# Antibody mutations against an Escherichia DUF551 domain-containing protein

Target, a DUF551 domain-containing protein from Escherichia: MLQSQGNCIKDGWISCSERMPNDKQYVWCWGKSYGWTECDTFEGYYDWSRNKWWAVTDDGEEPASKVTHWMPLPEPPQEVK

Starting antibody Fv, numbered sequentially along each chain: VH: QVQLVQSGAEVKKPGSSVKVSCKASGGTLKTRAISWVRQAPGQGLEWMGWIIIIFDKTNYAQKFQGRVIITADESSNTAYMELNSLKSEDTAVYYCAKLVGISLGSSSWSKRSQSDIWGQGTMVTVSS VL: DIVLTQTPLSLPVSLGDQASISCRSSQSVLDSNGDNNLHWYLQKPGQSPKLLIYKASNRASGVPDRFSGSGSGTDFTLKISRVEAEDLGVYFCSQTDKYWRVTFGAGTKLELK

Predicted structure:
């Protein structure tokens, strides 16, 4: 089950079966981080040299056991100047 | 666990510059806004600006625009804050921090990240 | 830029008292997700600030339930139901706006009578 919060990211999920991100590109992931029993969203990257997904957390990096979809990180909000 | 470790205390003369470093250890903060916040002795907190390393984007508080330069070295996981044309009123503890409410969508999409990370602070004293 | 006005600036208490601190913002801090981006910190002498309450009413991990936050839009309150010695220090409110710019209140010193 894939679910998104926020109106500006409803479209743009990319299936890992269709296309993988660049090596160590930071992306939004849909999947399971270390020890999770259900899928949710998290920030992560794919390490092509190790063939492994990593989740990025405030406590550091941890292995992700499953990632099925990803999307590029959104840019920071822009001020009107 | 990610920690922010700052460079040591500095004593500076008026008119000079200071550059304070902030190294992330135990993980990466490249996708987070790293803010600089200062506190003069006995005074409140002032946000100076942030950098988001992977986008090479900065945002500065209006008070410090033109005097502060926030940079980073992605390979060393280190952010820097340089403050130019120092005056005695710039005497303060300077903190780097990952603040709550500043996140590249993780707070909108994930229930995980609701914390701050603060460096230990760097005392900068500006005196004749 | 959003100005946060804290009252009082000094709050003398006895241990066991209820304490109440106000933070008023010059503009609404309610974002498009329905969150009030107003946060509360405690700073003890010689320490970095520590997050107590985020998004108006959510306690950070490890924060005792005697701390509660309330309010919406422009008016916010931090309450301590029974002040303990470890609660003494300076309390700051802060906000994050839609461009991720941050401002802080001037602080409220919670101190013994």
């Amino acid at each position: 089950m894939l679910q998104s919060q926020g109106n500006c990211i409803k479209d743009g999920w990319i299936s890992c079966s269709e296309r993988m991100p660049n090596d160590k590109q930071y992306v939004w992931c849909w999947g399971k981080s270390y020890g999770w029993t259900e899928c949710d969203t998290f920030e992560g990257y794919y390490d092509w040299s190790r063939n492994k997904w990593w989740a990025v957390t405030d406590d550091g990096e941890e292995p992700a056991s499953k990632v099925t979809h990803w999307m590029p990180l959104p840019e920071p909000p822009q001020e009107v100047k | 666990q990610v920690q922010l470790v700052q460079s040591g205390a500095e004593v500076k003369k008026p008119g000079s510059s200071v550059k304070v470093s902030c190294k992330a250890s135990g993980g990466t903060l490249k996708t987070r806004a790293i803010s600089w916040v200062r506190q003069a002795p006995g005074q409140g907190l002032e946000w100076m600006g942030w950098i988001i390393i992977i986008f090479d984007k900065t945002n500065y508080a209006q008070k410090f625009q033109g005097r502060v330069i926030i940079t980073a070295d992605e390979s060393s996981n280190t952010a820097y804050m340089e403050l130019n044309s120092l005056k005695s009123e710039d005497t303060a503890v300077y903190y780097c921090a990952k603040l709550v409410g500043i996140s590249l969508g993780s707070s909108s999409w994930s229930k995980r990240s609701q914390s701050d990370i603060w460096g230990q602070g760097t005392m900068v004293t500006v005196s004749s | 830029d959003i100005v946060l006005t804290q009252t009082p600036l000094s709050l003398p208490v006895s241990l066991g008292d209820q304490a109440s601190i106000s933070c008023r913002s010059s503009q609404s801090v309610l974002d498009s997700n329905g969150d009030n981006n107003l946060h509360w910190y405690l700073q003890k002498p010689g320490q970095s600030p520590k997050l107590l309450i985020y998004k108006a009413s959510n306690r950070a991990s490890g924060v005792p339930d005697r701390f509660s936050g309330s309010g919406s839009g422009t008016d916010f309150t931090l309450k301590i139901s029974r002040v303990e010695a470890e609660d003494l220090g300076v309390y700051f409110c802060s906000q994050t706006d839609k461009y991720w710019r941050v401002t802080f209140g001037a602080g409220t010193k919670l101190e013994l009578k």

All structures and binding effects described here are computed, not measured.

## Heavy and light loops along the target's proline-rich stretch

Heavy Phe55 lies against target Leu73, Pro74, Glu75 and Pro76, and heavy Leu104 makes a backbone hydrogen bond to target Trp28. With heavy p.Phe55Leu and p.Leu104Asn, would binding strengthen?

Prediction: No, it would weaken sharply, with no reliable pose. Aromatic rings stack well on prolines, so losing one may contribute.

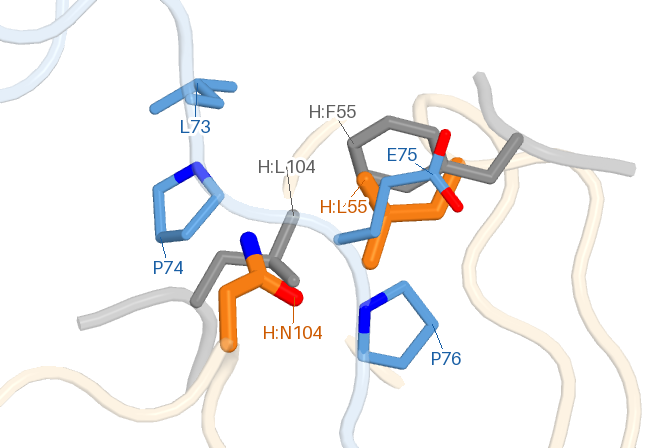
Heavy p.Phe55Leu and p.Leu104Asn are overlaid on the earlier pose near target Leu73 to Pro76, with old side chains gray, new ones orange and target residues blue. In every panel, a dashed line is a polar contact in that particular model; the text follows the consensus of the predictions, so the two can differ.

Heavy Ser107 and Ser108 lack steady contacts, while heavy Trp109 rests on target Trp13, Thr41 and Met71. Should heavy p.Ser107Gly, p.Ser108Leu and p.Trp109Lys together be avoided?

Prediction: Not necessarily; they are about neutral, and the starting design remains the current lead. Heavy Lys109 only grazes the target, but heavy Leu108 reaches target Trp13, Trp28 and Met71, perhaps compensating for the lost tryptophan.

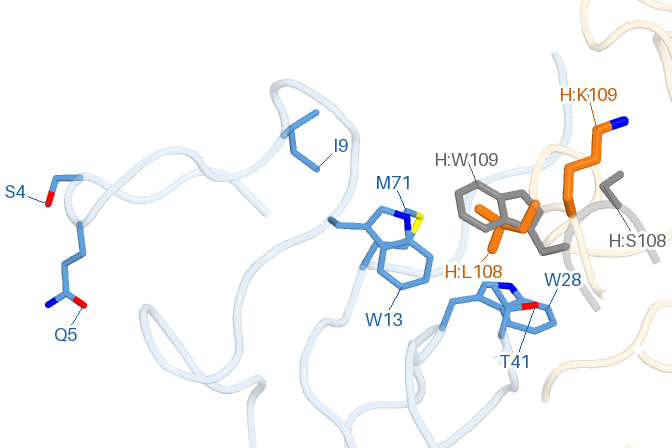
Heavy p.Trp109Lys and p.Ser108Leu appear with target Trp13, Trp28, Thr41 and Met71.

Light Trp100 covers target Pro76 and Pro77. Might light p.Trp100Leu, with heavy p.Phe55Ile and p.Leu104Arg at the positions met earlier, bind more poorly?

Prediction: Yes, much more poorly, with no dependable placement. Removing aromatic rings from the target's prolines is a plausible cause.

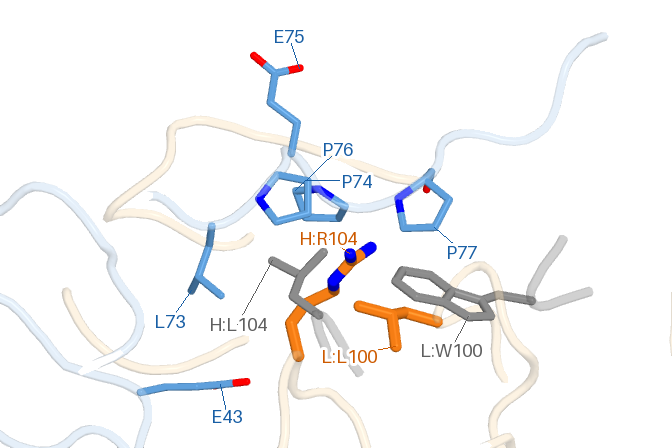
Heavy p.Leu104Arg and light p.Trp100Leu appear with target Glu43 and Leu73 to Pro77.

## The target's acidic residues and their neighbours

Heavy Arg112 hydrogen-bonds to target Ser33, leans on Trp36 and Thr57, and forms a salt bridge with Glu62. Does heavy p.Arg112Glu, with p.Ser108Asn at the non-contacting heavy serine, loosen the hold?

Prediction: Yes, the hold is reduced and the pose uncertain. The new glutamate would probably repel target Glu62.

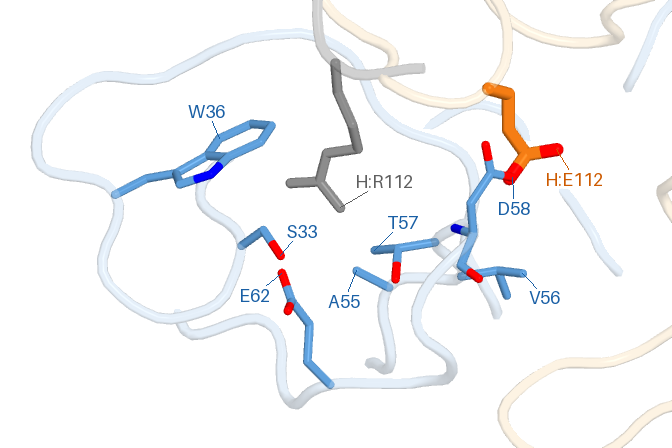
Heavy p.Arg112Glu is overlaid on the earlier pose near target Ser33, Trp36, Thr57 and Glu62.

Heavy Thr28 brushes target Tyr26, Val56 and Glu61, and heavy Gly105 brushes target Trp28. Is the effect of heavy p.Thr28Met with p.Gly105Val on affinity positive, negative or null?

Prediction: About null, so neither is kept. Heavy Met28 skims target Tyr26, and heavy Val105 settles against target Trp28 and Pro74 without evident benefit.

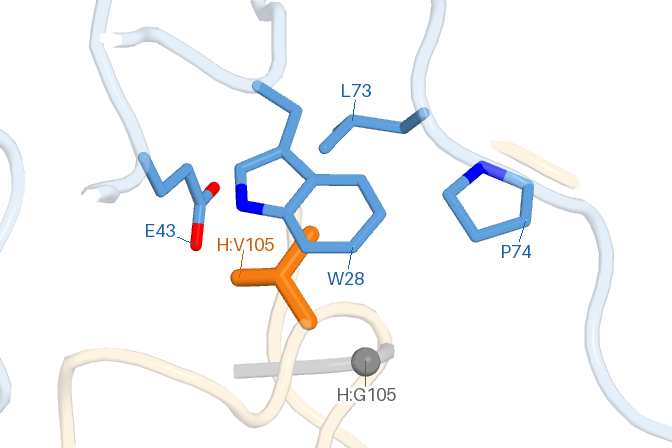
Heavy p.Gly105Val appears with target Trp28 and Pro74.

Heavy Thr31 touches target Tyr26 and Leu73 and hydrogen-bonds to Glu43; light Arg101 pairs with target Glu79. Would heavy p.Thr31Val with light p.Arg101Glu strengthen binding?

Prediction: No, binding would fall steeply, leaving no trustworthy pose. Valine lacks the bonding hydroxyl, and glutamate brings like charges together; either could be responsible.

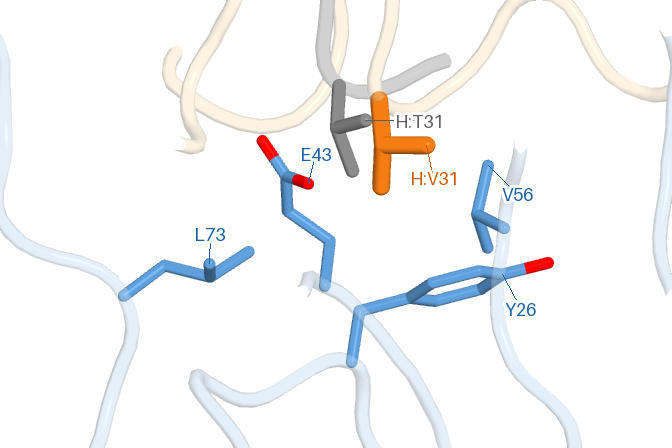
Heavy p.Thr31Val appears with target Tyr26, Glu43 and Leu73.

Heavy Leu104 bonds to target Trp28, heavy Trp109 covers the target's Trp13 patch, and heavy Ile117 grazes target Asp58. Should heavy p.Leu104Arg, p.Trp109Lys and p.Ile117His together be avoided?

Prediction: No, they boost binding, and this mutant becomes the current lead. Heavy Arg104 forms a salt bridge with target Glu43 and touches Pro74, while heavy Lys109 merely skims target Asp40. Heavy His117 and Ser115 gain hydrogen bonds to target Asp58, and heavy Arg32 to the target Val56 backbone. Added positive charge and hydrogen bonding probably suit this acidic surface, though no mutation earns sole credit.

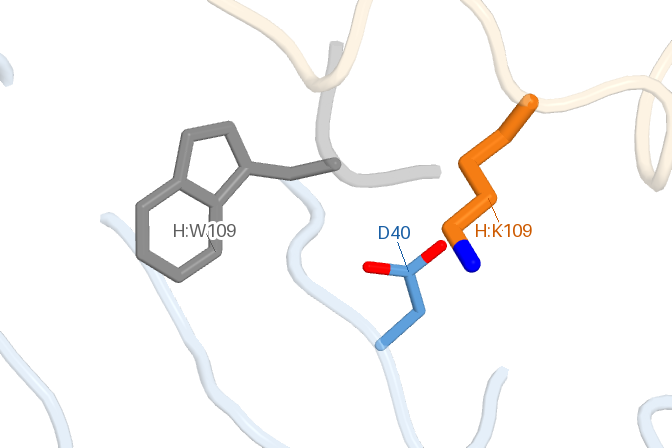
Heavy p.Trp109Lys appears near target Asp40, with the old binder overlaid on the new pose.

Heavy Arg32 also forms salt bridges with target Glu43 and Asp58, and light Trp100 covers target Pro76 and Pro77. Might heavy p.Arg32Gln with light p.Trp100Val bind more poorly?

Prediction: Yes, far more poorly, with the pose unresolved. The lost charge, the lost ring or both may explain it.

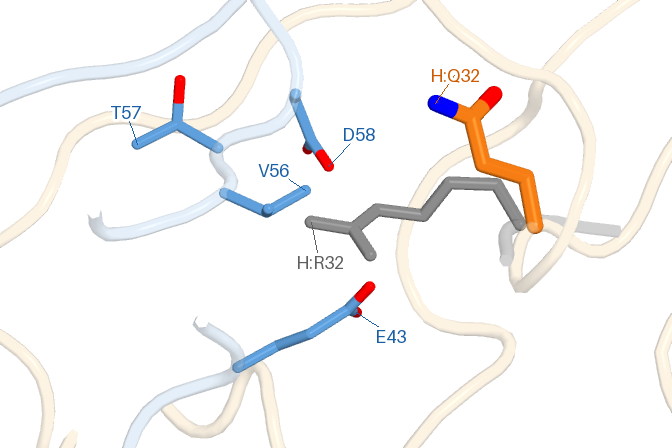
Heavy p.Arg32Gln is overlaid on the earlier pose near target Glu43, Val56 and Asp58.

## Light CDR3 and the target's tail

Light Tyr99 lies along target Pro77, Gln78 and Glu79, next to light Trp100 on the prolines. Does light p.Tyr99Asn with p.Trp100Met loosen the hold?

Prediction: Yes, greatly, and no convincing pose emerges. Neither replacement offers the flat face that this stretch seems to prefer.

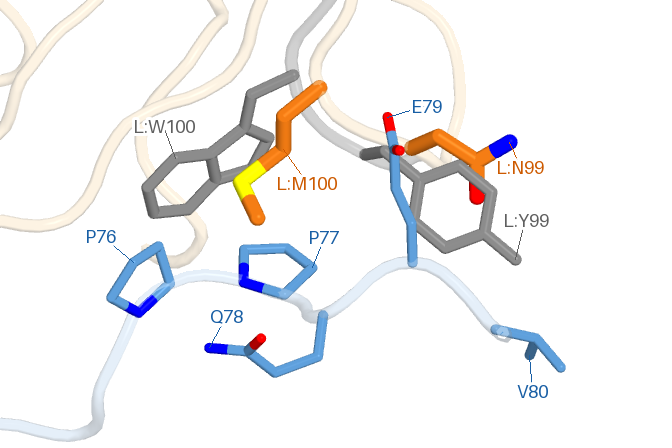
Light p.Tyr99Asn and p.Trp100Met are overlaid on the earlier pose near target Pro76 to Val80.

Is the effect of light p.Tyr99Gln alone, against target Pro77 to Glu79, positive, negative or null?

Prediction: Strongly negative, again without a reliable pose. This isolates light Tyr99 as important, probably because a flexible amide cannot reproduce its ring's packing.

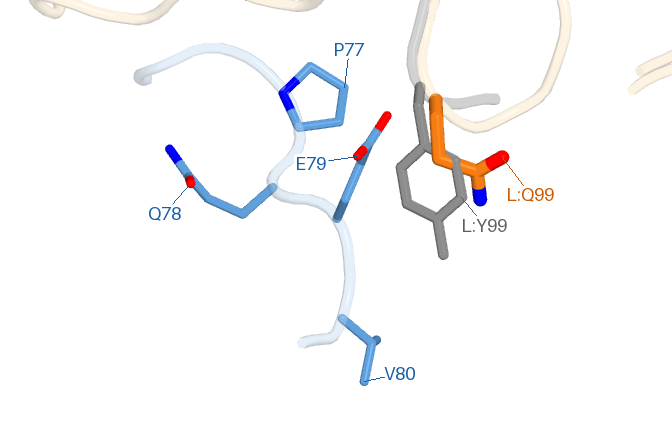
Light p.Tyr99Gln is overlaid on the earlier pose near target Pro77 to Val80.

## Heavy CDR3 and the surrounding contacts

Heavy Arg112 engages target Ser33, Trp36, Thr57 and Glu62. If the binder carried heavy p.Arg112Lys, would binding strengthen?

Prediction: No, it would weaken. Lysine keeps the salt bridge to target Glu62 but loses the other contacts, suggesting that arginine's flat, hydrogen-bonding guanidinium matters beyond its charge.

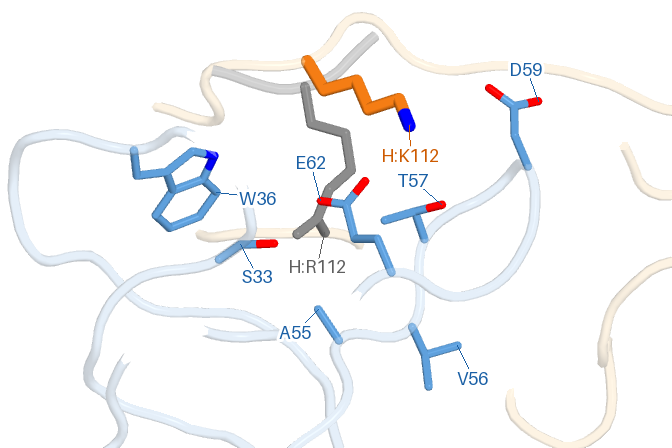
Heavy p.Arg112Lys appears with target Ser33, Trp36, Thr57 and Glu62.

Heavy Gly27 has no steady partner, heavy Lys111 hydrogen-bonds to the target Glu38 backbone, and heavy Arg112 holds the site just described. Should heavy p.Gly27Met, p.Lys111Met and p.Arg112Ile together be avoided?

Prediction: Yes, binding drops heavily and the placement is uncertain. Replacing positive side chains with hydrophobic ones probably suits this acidic region poorly.

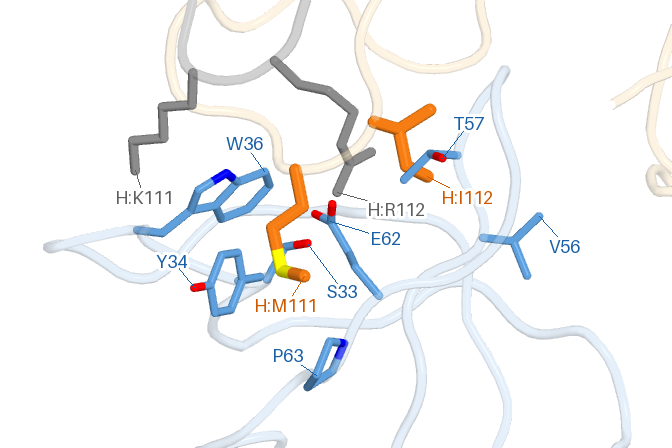
Heavy p.Arg112Ile and p.Lys111Met are overlaid on the earlier pose near target Ser33, Trp36 and Glu62.

Heavy Ser108 makes no lasting contact. Might heavy p.Ser108Leu alone bind more poorly?

Prediction: No, it should bind better, and it becomes the current lead. Leucine nestles against target Trp13, Trp28 and Met71, probably covering hydrophobic surface that heavy Trp109 once partly occupied.

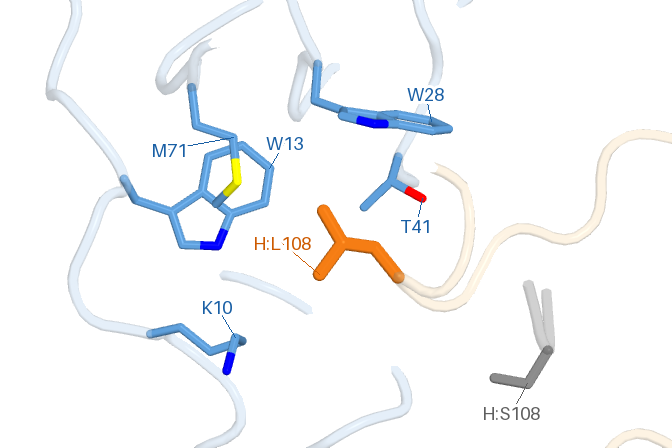
Heavy p.Ser108Leu appears with target Trp13, Trp28 and Met71, with the old binder overlaid on the new pose.

Heavy Leu108 now sits on that patch, heavy Arg32 pairs with target Glu43 and Asp58, and light Trp100 covers target prolines. Do heavy p.Arg32Leu and p.Leu108Tyr with light p.Trp100Tyr loosen the hold?

Prediction: Yes, severely, with no settled pose. Lost salt bridges are a likely contributor, but the tyrosines' effects cannot be separated out.

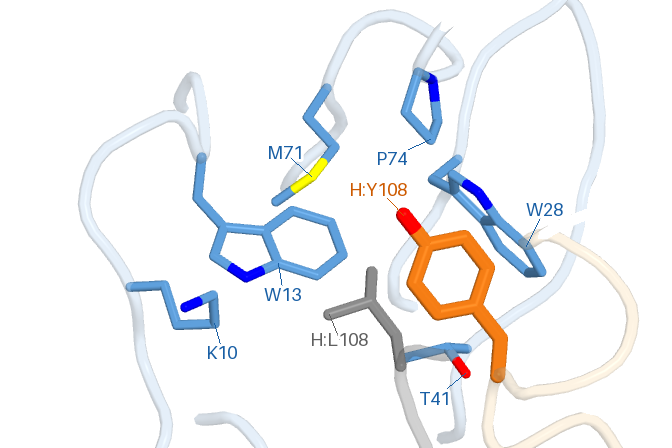
Heavy p.Leu108Tyr is overlaid on the earlier pose near target Trp13, Trp28 and Met71.

Heavy Phe55 spans target Leu73 to Pro76, and heavy Lys111 now touches target Asp40, with a backbone hydrogen bond. Is heavy p.Phe55Met with p.Lys111Leu positive, negative or null for affinity?

Prediction: Strongly negative, with no credible pose. Every mutant lacking heavy Phe55 fares badly, which suggests its ring matters, although each carries other mutations.

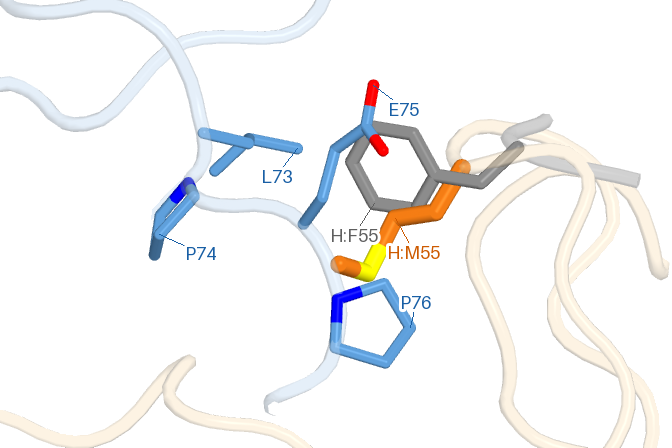
Heavy p.Phe55Met is overlaid on the earlier pose near target Leu73 to Pro76.

Neither heavy Ile102 nor heavy Ser107 touches the target steadily. Would heavy p.Ile102Met with p.Ser107Gly strengthen binding?

Prediction: Yes, and this mutant becomes the current lead. Neither new residue makes steady contact, so contacts do not explain the gain; altered loop shape is one possibility.

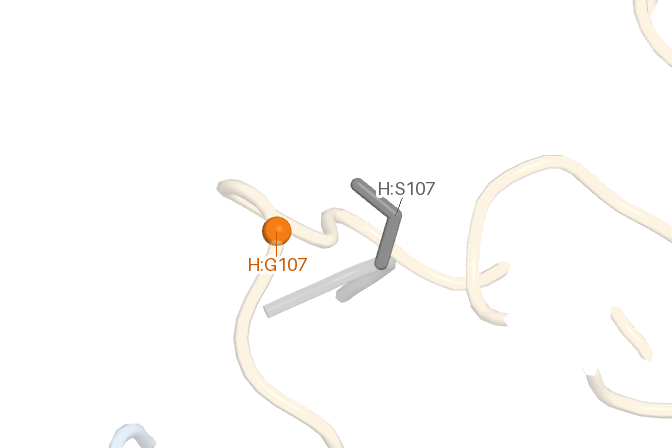
Heavy p.Ser107Gly appears with the old binder overlaid on the new pose and no target residue close enough to draw.

Heavy Arg104 now touches target Trp28 and Leu73, pairs with Glu43 and hydrogen-bonds to the Pro74 backbone. Light Trp100 covers target Pro76 and Pro77. Should heavy p.Arg104Leu with light p.Trp100Tyr be avoided?

Prediction: Yes, binding drops. Light Tyr100 retains the proline contacts, whereas heavy Leu104 touches only target Pro76. Losing arginine's polar bonds seems the likelier cause, though the smaller ring may contribute.

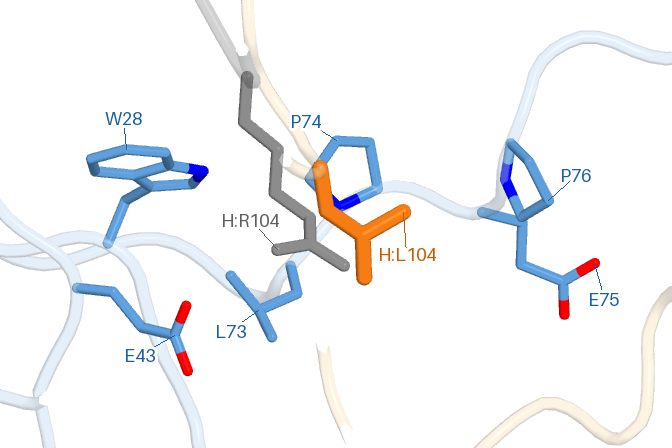
Heavy p.Arg104Leu appears with target Trp28, Glu43 and Leu73 to Pro76.

## The whole interface

The best design carries heavy p.Ile102Met, p.Leu104Arg, p.Ser107Gly, p.Ser108Leu, p.Trp109Lys and p.Ile117His. It is predicted to bind far better than the starting antibody, with a confidently modelled interface.

Final sequence: VH: QVQLVQSGAEVKKPGSSVKVSCKASGGTLKTRAISWVRQAPGQGLEWMGWIIIIFDKTNYAQKFQGRVIITADESSNTAYMELNSLKSEDTAVYYCAKLVGMSRGSGLKSKRSQSDHWGQGTMVTVSS VL: DIVLTQTPLSLPVSLGDQASISCRSSQSVLDSNGDNNLHWYLQKPGQSPKLLIYKASNRASGVPDRFSGSGSGTDFTLKISRVEAEDLGVYFCSQTDKYWRVTFGAGTKLELK

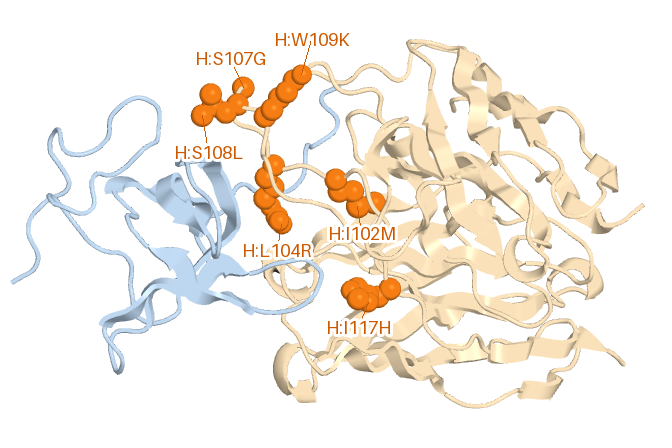
The final complex shows the target in pale blue, the binder in pale orange and the mutated side chains as orange spheres.

The predictions favor aromatic rings along target Leu73 to Glu79: heavy Phe55, light Trp100 and, on the most direct evidence, light Tyr99.

They also favor positive partners for the target's carboxylates: heavy Arg32 for Glu43 and Asp58, heavy Arg104 for Glu43, heavy Lys111 for Glu38 and Asp40, and light Arg101 for Glu79. At target Glu62, heavy Arg112 is preferred even to lysine. Heavy Thr31 supplies a hydrogen bond to target Glu43, and heavy His117 bonds to target Asp58 and Asp59.

Leucine is favored at heavy position 108, although its hydrophobic packing is not among the final model's main contacts. Heavy Trp109 appears replaceable.

The predictions argue against stripping rings from the proline-rich stretch, or neutralizing or reversing the binder's positive charges, though most of that evidence comes from combined mutations.